# An Antibody Fv Against a Macrococcus Glutaredoxin Family Protein

The surface this antibody covers on its target, a glutaredoxin family protein from Macrococcus, is built from helices and neighboring loops, with hydrophobic side chains lying among acidic ones. All structures here are modeled, so every effect on binding is a prediction, not a measurement.

Target sequence: MKELTLLVGNQCGLCNDAKIQIALAQEDADFAVHEININSDAALEEQYFMSIPVLLHNDVVIQEGHIDFVTILEYLSEN

Starting Fv: VH: QVQLVQSGAEVKKPGASVKVSCKAFGYTFTDYFMHWVRQAPGQGLEWVGWILFYKGITNYAQKFQGRVTMTRDTSISTAYMELSRLRSDDTAVYYCARLSLKRGDLDIWGQGTMVTVSS VL: DIQMTQSPSSVSASVGDRVTIACRASESIRNYLNWYQQRPGKAPQLLIYAASSLQSGVPSRFSGSGSGTDFTLTINSLQPEDFATYYCQQMYNFPYTFGGGTKLEIK

This is the structural model for those sequences.
Amino acid sequence: MKELTLLVGNQCGLCNDAKIQIALAQEDADFAVHEININSDAALEEQYFMSIPVLLHNDVVIQEGHIDFVTILEYLSEN
Amino acid sequence: QVQLVQSGAEVKKPGASVKVSCKAFGYTFTDYFMHWVRQAPGQGLEWVGWILFYKGITNYAQKFQGRVTMTRDTSISTAYMELSRLRSDDTAVYYCARLSLKRGDLDIWGQGTMVTVSS
Amino acid sequence: DIQMTQSPSSVSASVGDRVTIACRASESIRNYLNWYQQRPGKAPQLLIYAASSLQSGVPSRFSGSGSGTDFTLTINSLQPEDFATYYCQQMYNFPYTFGGGTKLEIK
Repeated sequence: MKELTLLVGNQCGLCNDAKIQIALAQEDADFAVHEININSDAALEEQYFMSIPVLLHNDVVIQEGHIDFVTILEYLSEN
Repeated sequence: QVQLVQSGAEVKKPGASVKVSCKAFGYTFTDYFMHWVRQAPGQGLEWVGWILFYKGITNYAQKFQGRVTMTRDTSISTAYMELSRLRSDDTAVYYCARLSLKRGDLDIWGQGTMVTVSS
Repeated sequence: DIQMTQSPSSVSASVGDRVTIACRASESIRNYLNWYQQRPGKAPQLLIYAASSLQSGVPSRFSGSGSGTDFTLTINSLQPEDFATYYCQQMYNFPYTFGGGTKLEIK
């Protein structure tokens, strides 16, 4: 089972939409997602505060901002 | 050619229900969200909700919770919006619009369906 | 909900004029802002997405700018077909609210 990372933040309007899209993808593919709140880490915050939400797999950015379940499923089918 | 074609105008009395259809042509509808937006005469645009064709999953603006139901029939590429317990301030043109998932915009709109609620 | 405020509510202008329309969000929406054009009796049509990106087929006299809370739509050298109502919409956070619209009328 693949493990993806979702970078989120305390003030992140798009993060709820991202969680909906991930849940839709999980209905059709077997993977886990670990959330990391960037506000708890100064380096992450500096790097990602304008990009969140960010979906990662092994340091590869799958998507950021508007995350959609179709792109997630395409990534998983190719990797 | 990609397009959305909606059902014809409706006249209803207060307390009734209306069901508007939106038929999709020229694209693979299963991977798209269909949004519904309304516009009262002389007024601006108001977002009603969305439905995902693939799963039939819906999300509605709080104002419409409990009165709106969005459905679809994937075999005929058609989405539906039903609004119940109509009142005069529901008089509006109702639009369906396709969400461009990667860009986050409404790139294709139906022609609109006028719903008139009058006693 | 994020409130979207457009100004002015209407503007009169002549063919050839430059017109600027403002849209302000009640909280930061970064660049997740779209502009639509609605001609009388017609459905809205997408003009600009992601604050500044032109939709395919939209003339280059249209431009969008801004980020955060303050956004503008600019139309250079107005044409007769540009007399319409313009709406902004945020797609940052549910529910996806529209501005109140700006009606552009011929002077």

The prefixes H: and L: mark the binder's heavy and light chains, and unprefixed residues belong to the target. Numbering is sequential along each chain. Every step starts from the parent sequence, the best design so far.

## Step 1: L:Tyr92

The swap is L:tyrosine 92 to phenylalanine. This CDR-L3 tyrosine rests on Gly13 and Leu14 and hydrogen-bonds to their backbone. If tested, the variant should come out behind the parent sequence. Its pose is uncertain, but the missing hydroxyl may serve as an anchor.

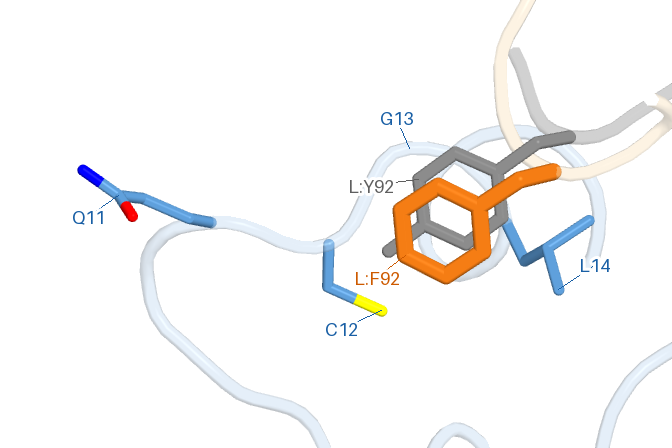
L:tyrosine 92 (gray) to phenylalanine (orange), with the target's Gln11, Cys12, Gly13 and Leu14 in blue. Throughout, dashed lines are the polar contacts of just the one model drawn; the text follows the consensus of the predictions, so the two can differ.

## Step 2: L:Tyr32

In CDR-L1, L:tyrosine 32 to phenylalanine alters a ring lying against Leu14 and His66. The variant's predicted affinity sinks below that of the parent sequence. No reliable complex emerges, and the old contacts do not explain why the hydroxyl matters.

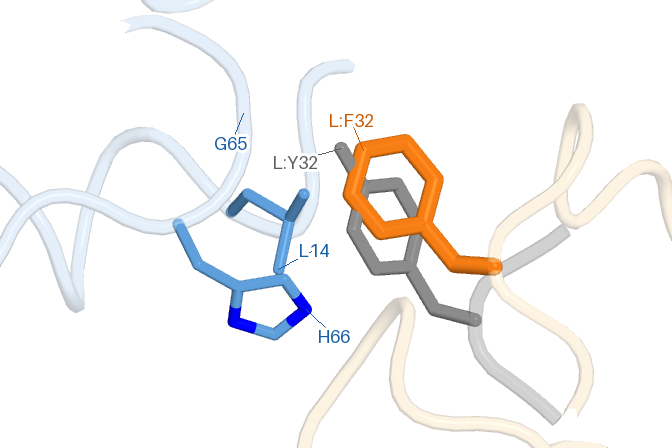
L:tyrosine 32 to phenylalanine, beside Leu14, Gly65 and His66.

## Step 3: H:Ile57 and L:Asn93

This step pairs H:isoleucine 57 to valine with L:asparagine 93 to aspartate. The CDR-H2 isoleucine grazes Leu24, and the CDR-L3 asparagine sits against Gly13. This binder is predicted to bind more strongly than the parent sequence, and both swaps are kept. The new residues make the same contacts, leaving the gain unexplained.

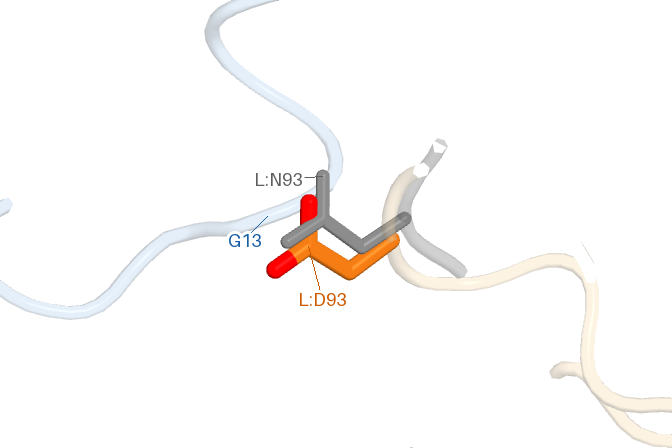
L:asparagine 93 to aspartate, beside Gly13.

## Step 4: H:Asp31 and L:Arg30

The swaps are H:aspartate 31 to tryptophan and L:arginine 30 to leucine. The CDR-H1 aspartate touches Val70, while the CDR-L1 arginine hydrogen-bonds to the backbone of Met50 and Ile52. When both are introduced, predicted binding holds about steady, and the parent sequence stays.

Tryptophan covers Phe69 and Val70, whereas leucine only brushes Met50. Added hydrophobic packing may offset the lost hydrogen bonds.

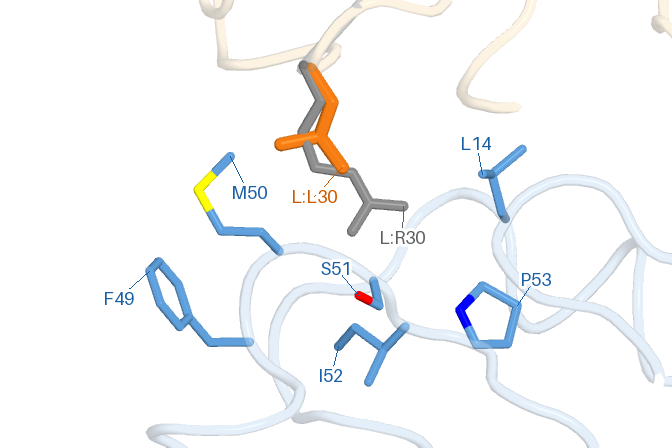
L:arginine 30 to leucine, near Met50, Ser51 and Ile52.

## Step 5: H:Lys102 and L:Arg30

Here H:lysine 102 to histidine accompanies L:arginine 30 to methionine. The CDR-H3 lysine hydrogen-bonds to Thr71, and the arginine to Met50 and Ile52. If tested, the pair should come out far behind the parent sequence. The new contacts are uncertain, but removing two positive charges plausibly suits this acidic target poorly.

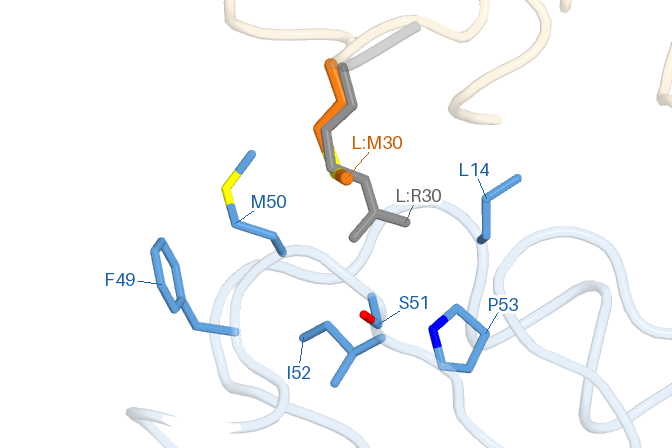
L:arginine 30 to methionine, near Met50, Ser51 and Ile52.

## Step 6: L:Arg30

Now L:arginine 30 to leucine comes alone, replacing the partner of the Met50 and Ile52 backbone. The variant's affinity is expected to sink far below that of the parent sequence. It has no dependable pose, and leucine's side chain cannot donate hydrogen bonds. The comparison suggests that H:Trp31 compensates for a substantial loss in step 4.

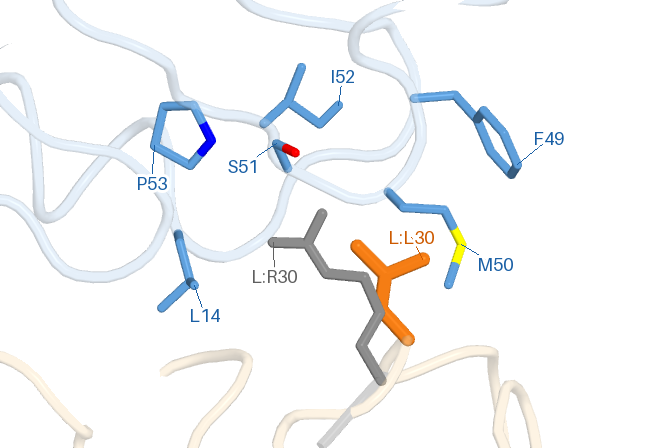
L:arginine 30 to leucine, with Leu14 and the stretch from Phe49 to Pro53.

## Step 7: H:Lys55 and H:Lys102

This step combines H:lysine 55 to asparagine with H:lysine 102 to threonine. The first lysine, in CDR-H2, touches Leu24 and forms salt bridges with Glu27 and Asp28, while the second bonds to Thr71. This binder is predicted to bind far more weakly than the parent sequence. Its placement is unresolved, though lost charge complementarity is a likely cause.

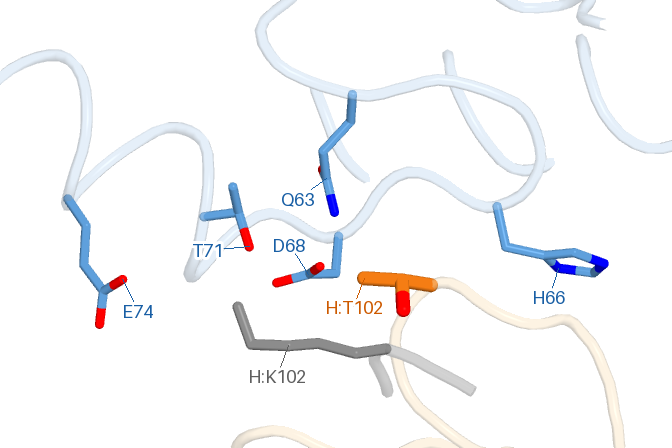
H:lysine 102 to threonine, near Asp68, Thr71 and Glu74.

## Step 8: H:Leu101 and L:Tyr92

The swaps are H:leucine 101 to lysine and L:tyrosine 92 to threonine. The CDR-H3 leucine meets Asp68 and Val70, and the tyrosine covers Gly13 and Leu14. When both enter the parent sequence, predicted binding declines sharply. Either swap could strip away useful packing, but no trustworthy structure distinguishes them.

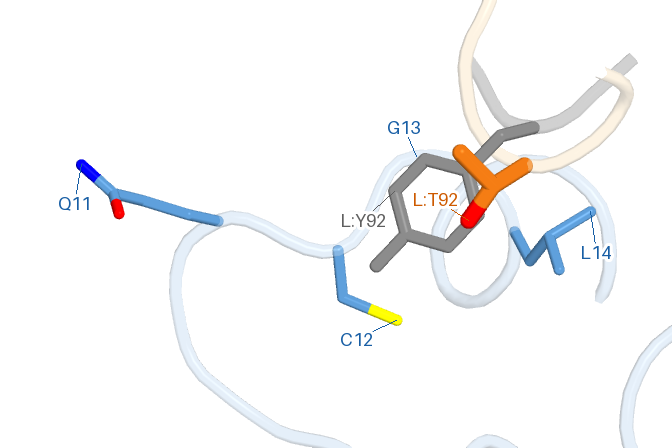
L:tyrosine 92 to threonine, beside Gln11, Cys12, Gly13 and Leu14.

## Step 9: H:Met34

The swap H:methionine 34 to isoleucine changes a CDR-H1 residue with no lasting target contact. If tested, it should come out ahead of the parent sequence, so it is carried forward.

Isoleucine also stays off the target, yet H:Lys102 gains a salt bridge with Asp68 and L:Tyr92 a hydrogen bond to the Gly13 backbone. The branched side chain may settle the binding loops from within.

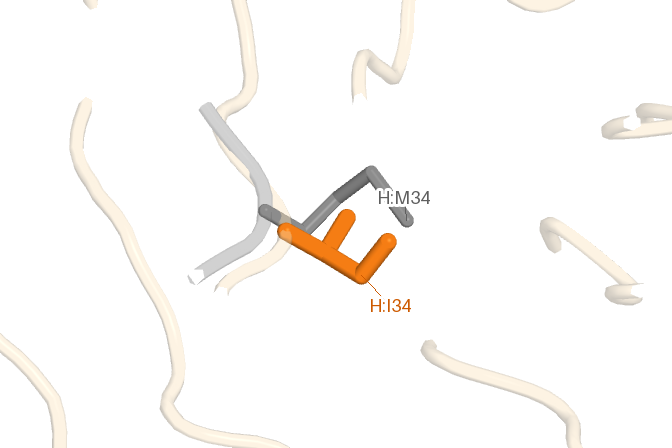
H:methionine 34 to isoleucine, with no target residue close enough to show.

## Step 10: H:Phe33 and H:Gly104

Here H:phenylalanine 33 to isoleucine joins H:glycine 104 to alanine. The CDR-H1 ring lies against Phe69, and the CDR-H3 glycine skims His66. The variant's predicted affinity falls below that of the parent sequence.

Alanine meets His66, but isoleucine leaves Phe69 and only grazes Gln21, while H:Leu101 loses Val70. The lost aromatic packing probably outweighs the added methyl contact.

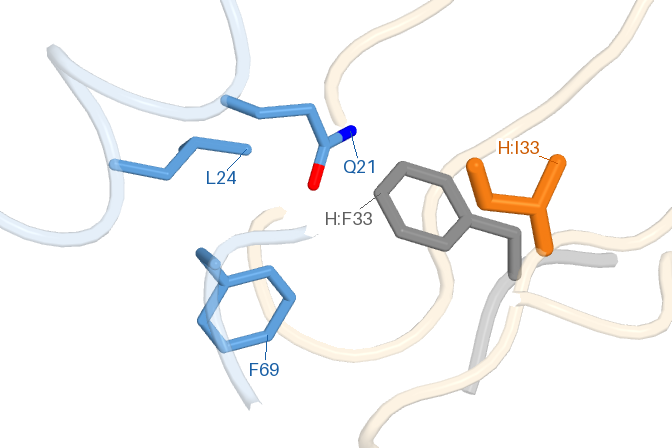
H:phenylalanine 33 to isoleucine, among Gln21, Leu24 and Phe69.

## Step 11: H:Asp31 and L:Tyr32

This step pairs H:aspartate 31 to leucine with L:tyrosine 32 to valine. The aspartate touches Phe69 and Val70, the tyrosine Leu14 and His66. This binder is predicted to bind more strongly than the parent sequence, and both swaps are retained.

Leucine makes no persistent contact in this model, and valine keeps only Leu14. The contacts do not explain the gain, although removing a charge from beside hydrophobic residues may help.

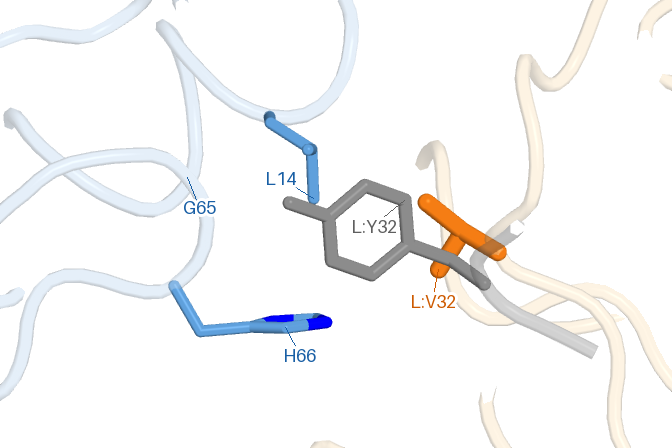
L:tyrosine 32 to valine, beside Leu14, Gly65 and His66.

## Step 12: H:Lys55 and L:Asp93

The swaps are H:lysine 55 to asparagine and L:aspartate 93 to tyrosine. The lysine pairs with Glu27 and Asp28, and the aspartate rests on Gly13. When both enter the parent sequence, computed binding declines steeply.

Tyrosine still touches Gly13, but asparagine offers only a hydrogen bond to Glu27, and heavy-chain packing against Leu24 and Phe69 loosens. The missing salt bridges are the likelier cause, though neither swap is tested alone.

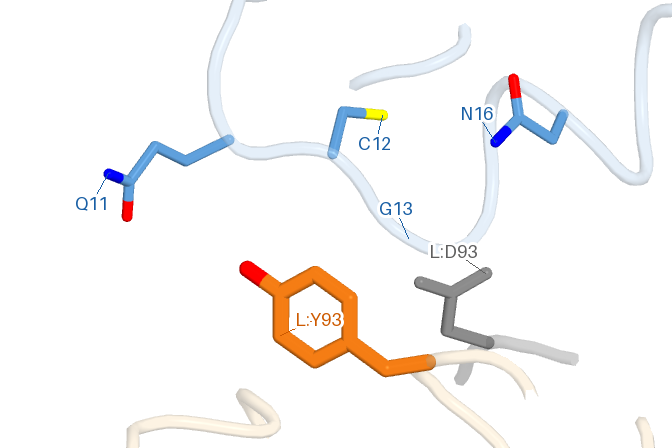
L:aspartate 93 to tyrosine, near Gln11, Cys12, Gly13 and Asn16.

## Step 13: H:Phe33

The swap H:phenylalanine 33 to tyrosine adds a hydroxyl to a ring touching Gln21 and Phe69. If tested, it should come out far behind the parent sequence.

Tyrosine hydrogen-bonds to Gln21 but gives up Phe69, and H:Val57 loses Leu24. Accommodating the hydroxyl apparently disturbs hydrophobic packing worth more than the new bond.

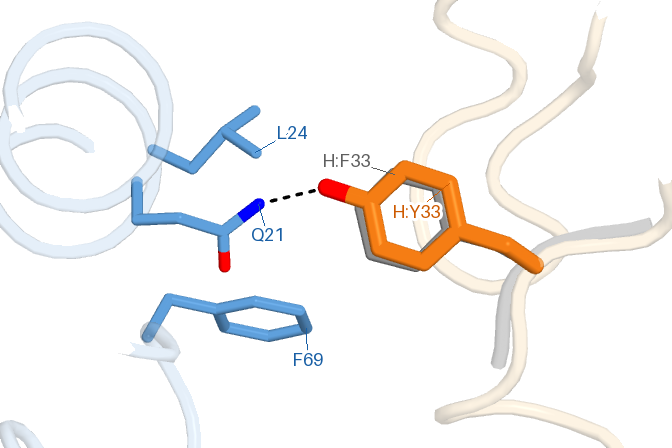
H:phenylalanine 33 to tyrosine, among Gln21, Leu24 and Phe69.

## Step 14: L:Tyr92 and L:Asp93

Here L:tyrosine 92 to phenylalanine accompanies L:aspartate 93 to asparagine. The tyrosine now bonds to the Gln11 backbone and lies along Cys12, Gly13 and Leu14, while the aspartate touches Gly13. The variant's predicted affinity drops below that of the parent sequence.

Asparagine keeps Gly13. Phenylalanine retains the main-chain bond with Leu14 but loses Gln11 and Gly13, which again suggests an anchoring role for the hydroxyl.

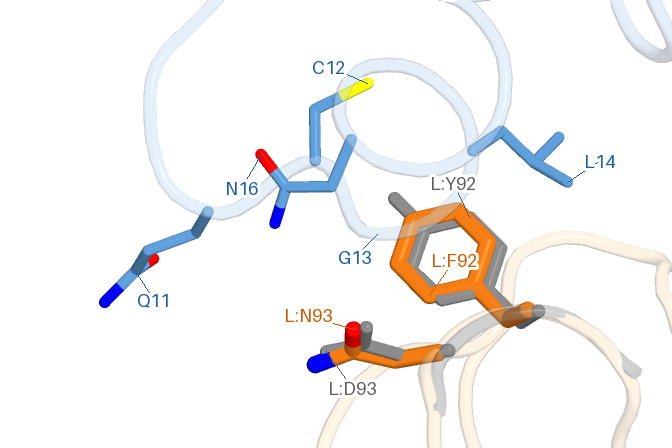
L:tyrosine 92 to phenylalanine and L:aspartate 93 to asparagine, near Gln11, Gly13, Leu14 and Asn16.

## Step 15: H:Gly104 and L:Tyr96

This step combines H:glycine 104 to glutamine with L:tyrosine 96 to phenylalanine. The glycine scarcely reaches His66, and the CDR-L3 tyrosine hydrogen-bonds to Asp17. This binder is predicted to bind more strongly than the parent sequence, and both swaps are kept.

Glutamine lies against His66, phenylalanine has no stable contact, and H:Lys102 shifts its salt bridge from Asp68 to Glu74. A better CDR-H3 fit may outweigh the lost Asp17 bond.

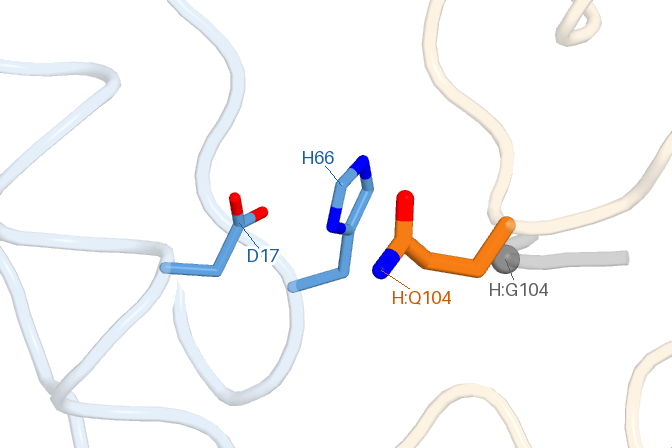
H:glycine 104 to glutamine, near Asp17 and His66.

## Step 16: H:Gln104 and L:Val32

The swaps are H:glutamine 104 to lysine and L:valine 32 to tyrosine, at residues touching His66 and Leu14 respectively. When both are introduced, predicted binding holds roughly steady, and neither is adopted.

Lysine adds a salt bridge with Asp17, and tyrosine bonds to the His66 backbone. However, H:Phe33 loses Gln21 and H:Tyr54 loses Phe69, so gains and losses may cancel.

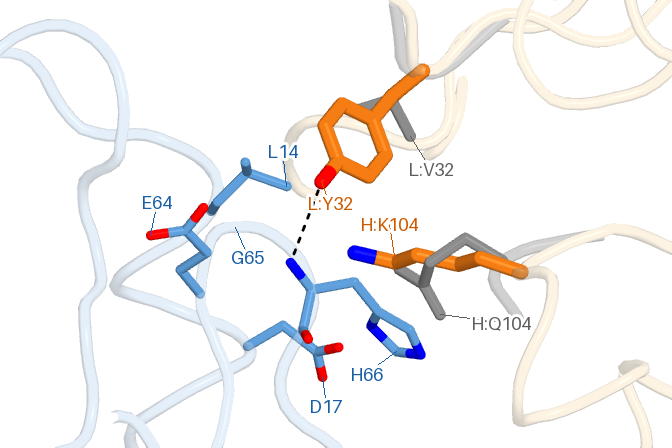
H:glutamine 104 to lysine and L:valine 32 to tyrosine, near Leu14, Asp17 and His66.

## Step 17: H:Phe33 and L:Val32

Here H:phenylalanine 33 to tyrosine joins L:valine 32 to tyrosine. The phenylalanine contacts Gln21, Leu24 and Phe69, and the valine Leu14. If tested, the pair should come out behind the parent sequence.

L:Tyr32 merely keeps Leu14, while H:Tyr33 trades its packing for a hydrogen bond to Gln21. As in step 13, that exchange is the likely cost.

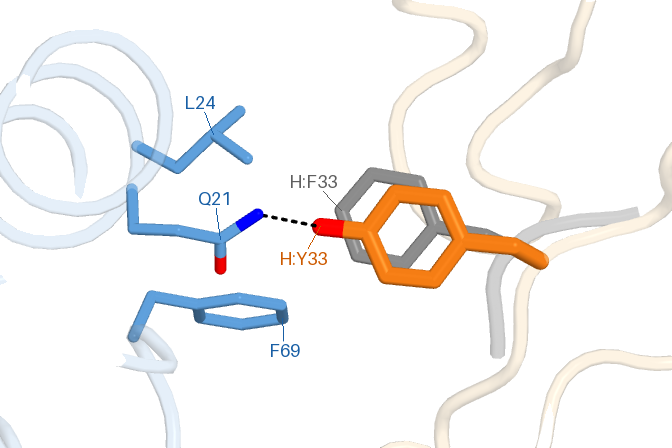
H:phenylalanine 33 to tyrosine, beside Gln21, Leu24 and Phe69.

## Step 18: H:Leu31

The swap H:leucine 31 to aspartate restores the starting residue where leucine now rests on Phe69. The variant's affinity is expected to sink far below that of the parent sequence. No convincing pose results. A carboxylate probably suits this hydrophobic spot near Asp68 poorly, which supports a role for leucine in step 11.

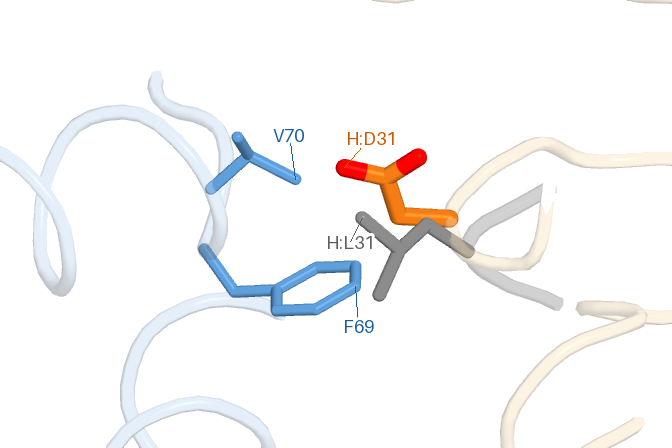
H:leucine 31 to aspartate, beside Phe69 and Val70.

## The resulting design

The best design is that of step 15, predicted to bind far better than the start. It carries H:Leu31, H:Ile34, H:Val57, H:Gln104, L:Val32, L:Asp93 and L:Phe96.

Final Fv: VH: QVQLVQSGAEVKKPGASVKVSCKAFGYTFTLYFIHWVRQAPGQGLEWVGWILFYKGVTNYAQKFQGRVTMTRDTSISTAYMELSRLRSDDTAVYYCARLSLKRQDLDIWGQGTMVTVSS VL: DIQMTQSPSSVSASVGDRVTIACRASESIRNVLNWYQQRPGKAPQLLIYAASSLQSGVPSRFSGSGSGTDFTLTINSLQPEDFATYYCQQMYDFPFTFGGGTKLEIK

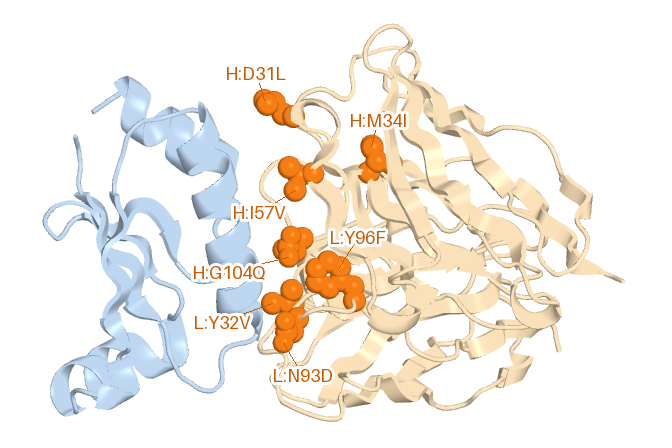
The whole final complex, with the target pale blue, the binder pale orange and side chains that differ from the start as orange spheres.

## What this target wants

The predictions favor nonpolar cover over Leu24 and Phe69, supplied by H:Leu31, H:Phe33, H:Leu52 and H:Val57. Around that patch they favor positive charges, with H:Lys55 facing Glu27 and Asp28, and H:Lys102 near Asp68 and Glu74. Exposed target backbone is best met by hydrogen-bond donors: L:Arg30 at Met50 and Ile52, and L:Tyr92 around Gly13. H:Ile34 appears to help without touching the target, while the support for H:Val57, H:Gln104, L:Val32, L:Asp93 and L:Phe96 comes only from paired swaps.

The predictions argue against aspartate in place of H:Leu31, tyrosine in place of H:Phe33, neutral replacements for those lysines and the arginine, and removal of the L:Tyr92 hydroxyl. They do not reward new polar contacts made at the expense of packing against Phe69.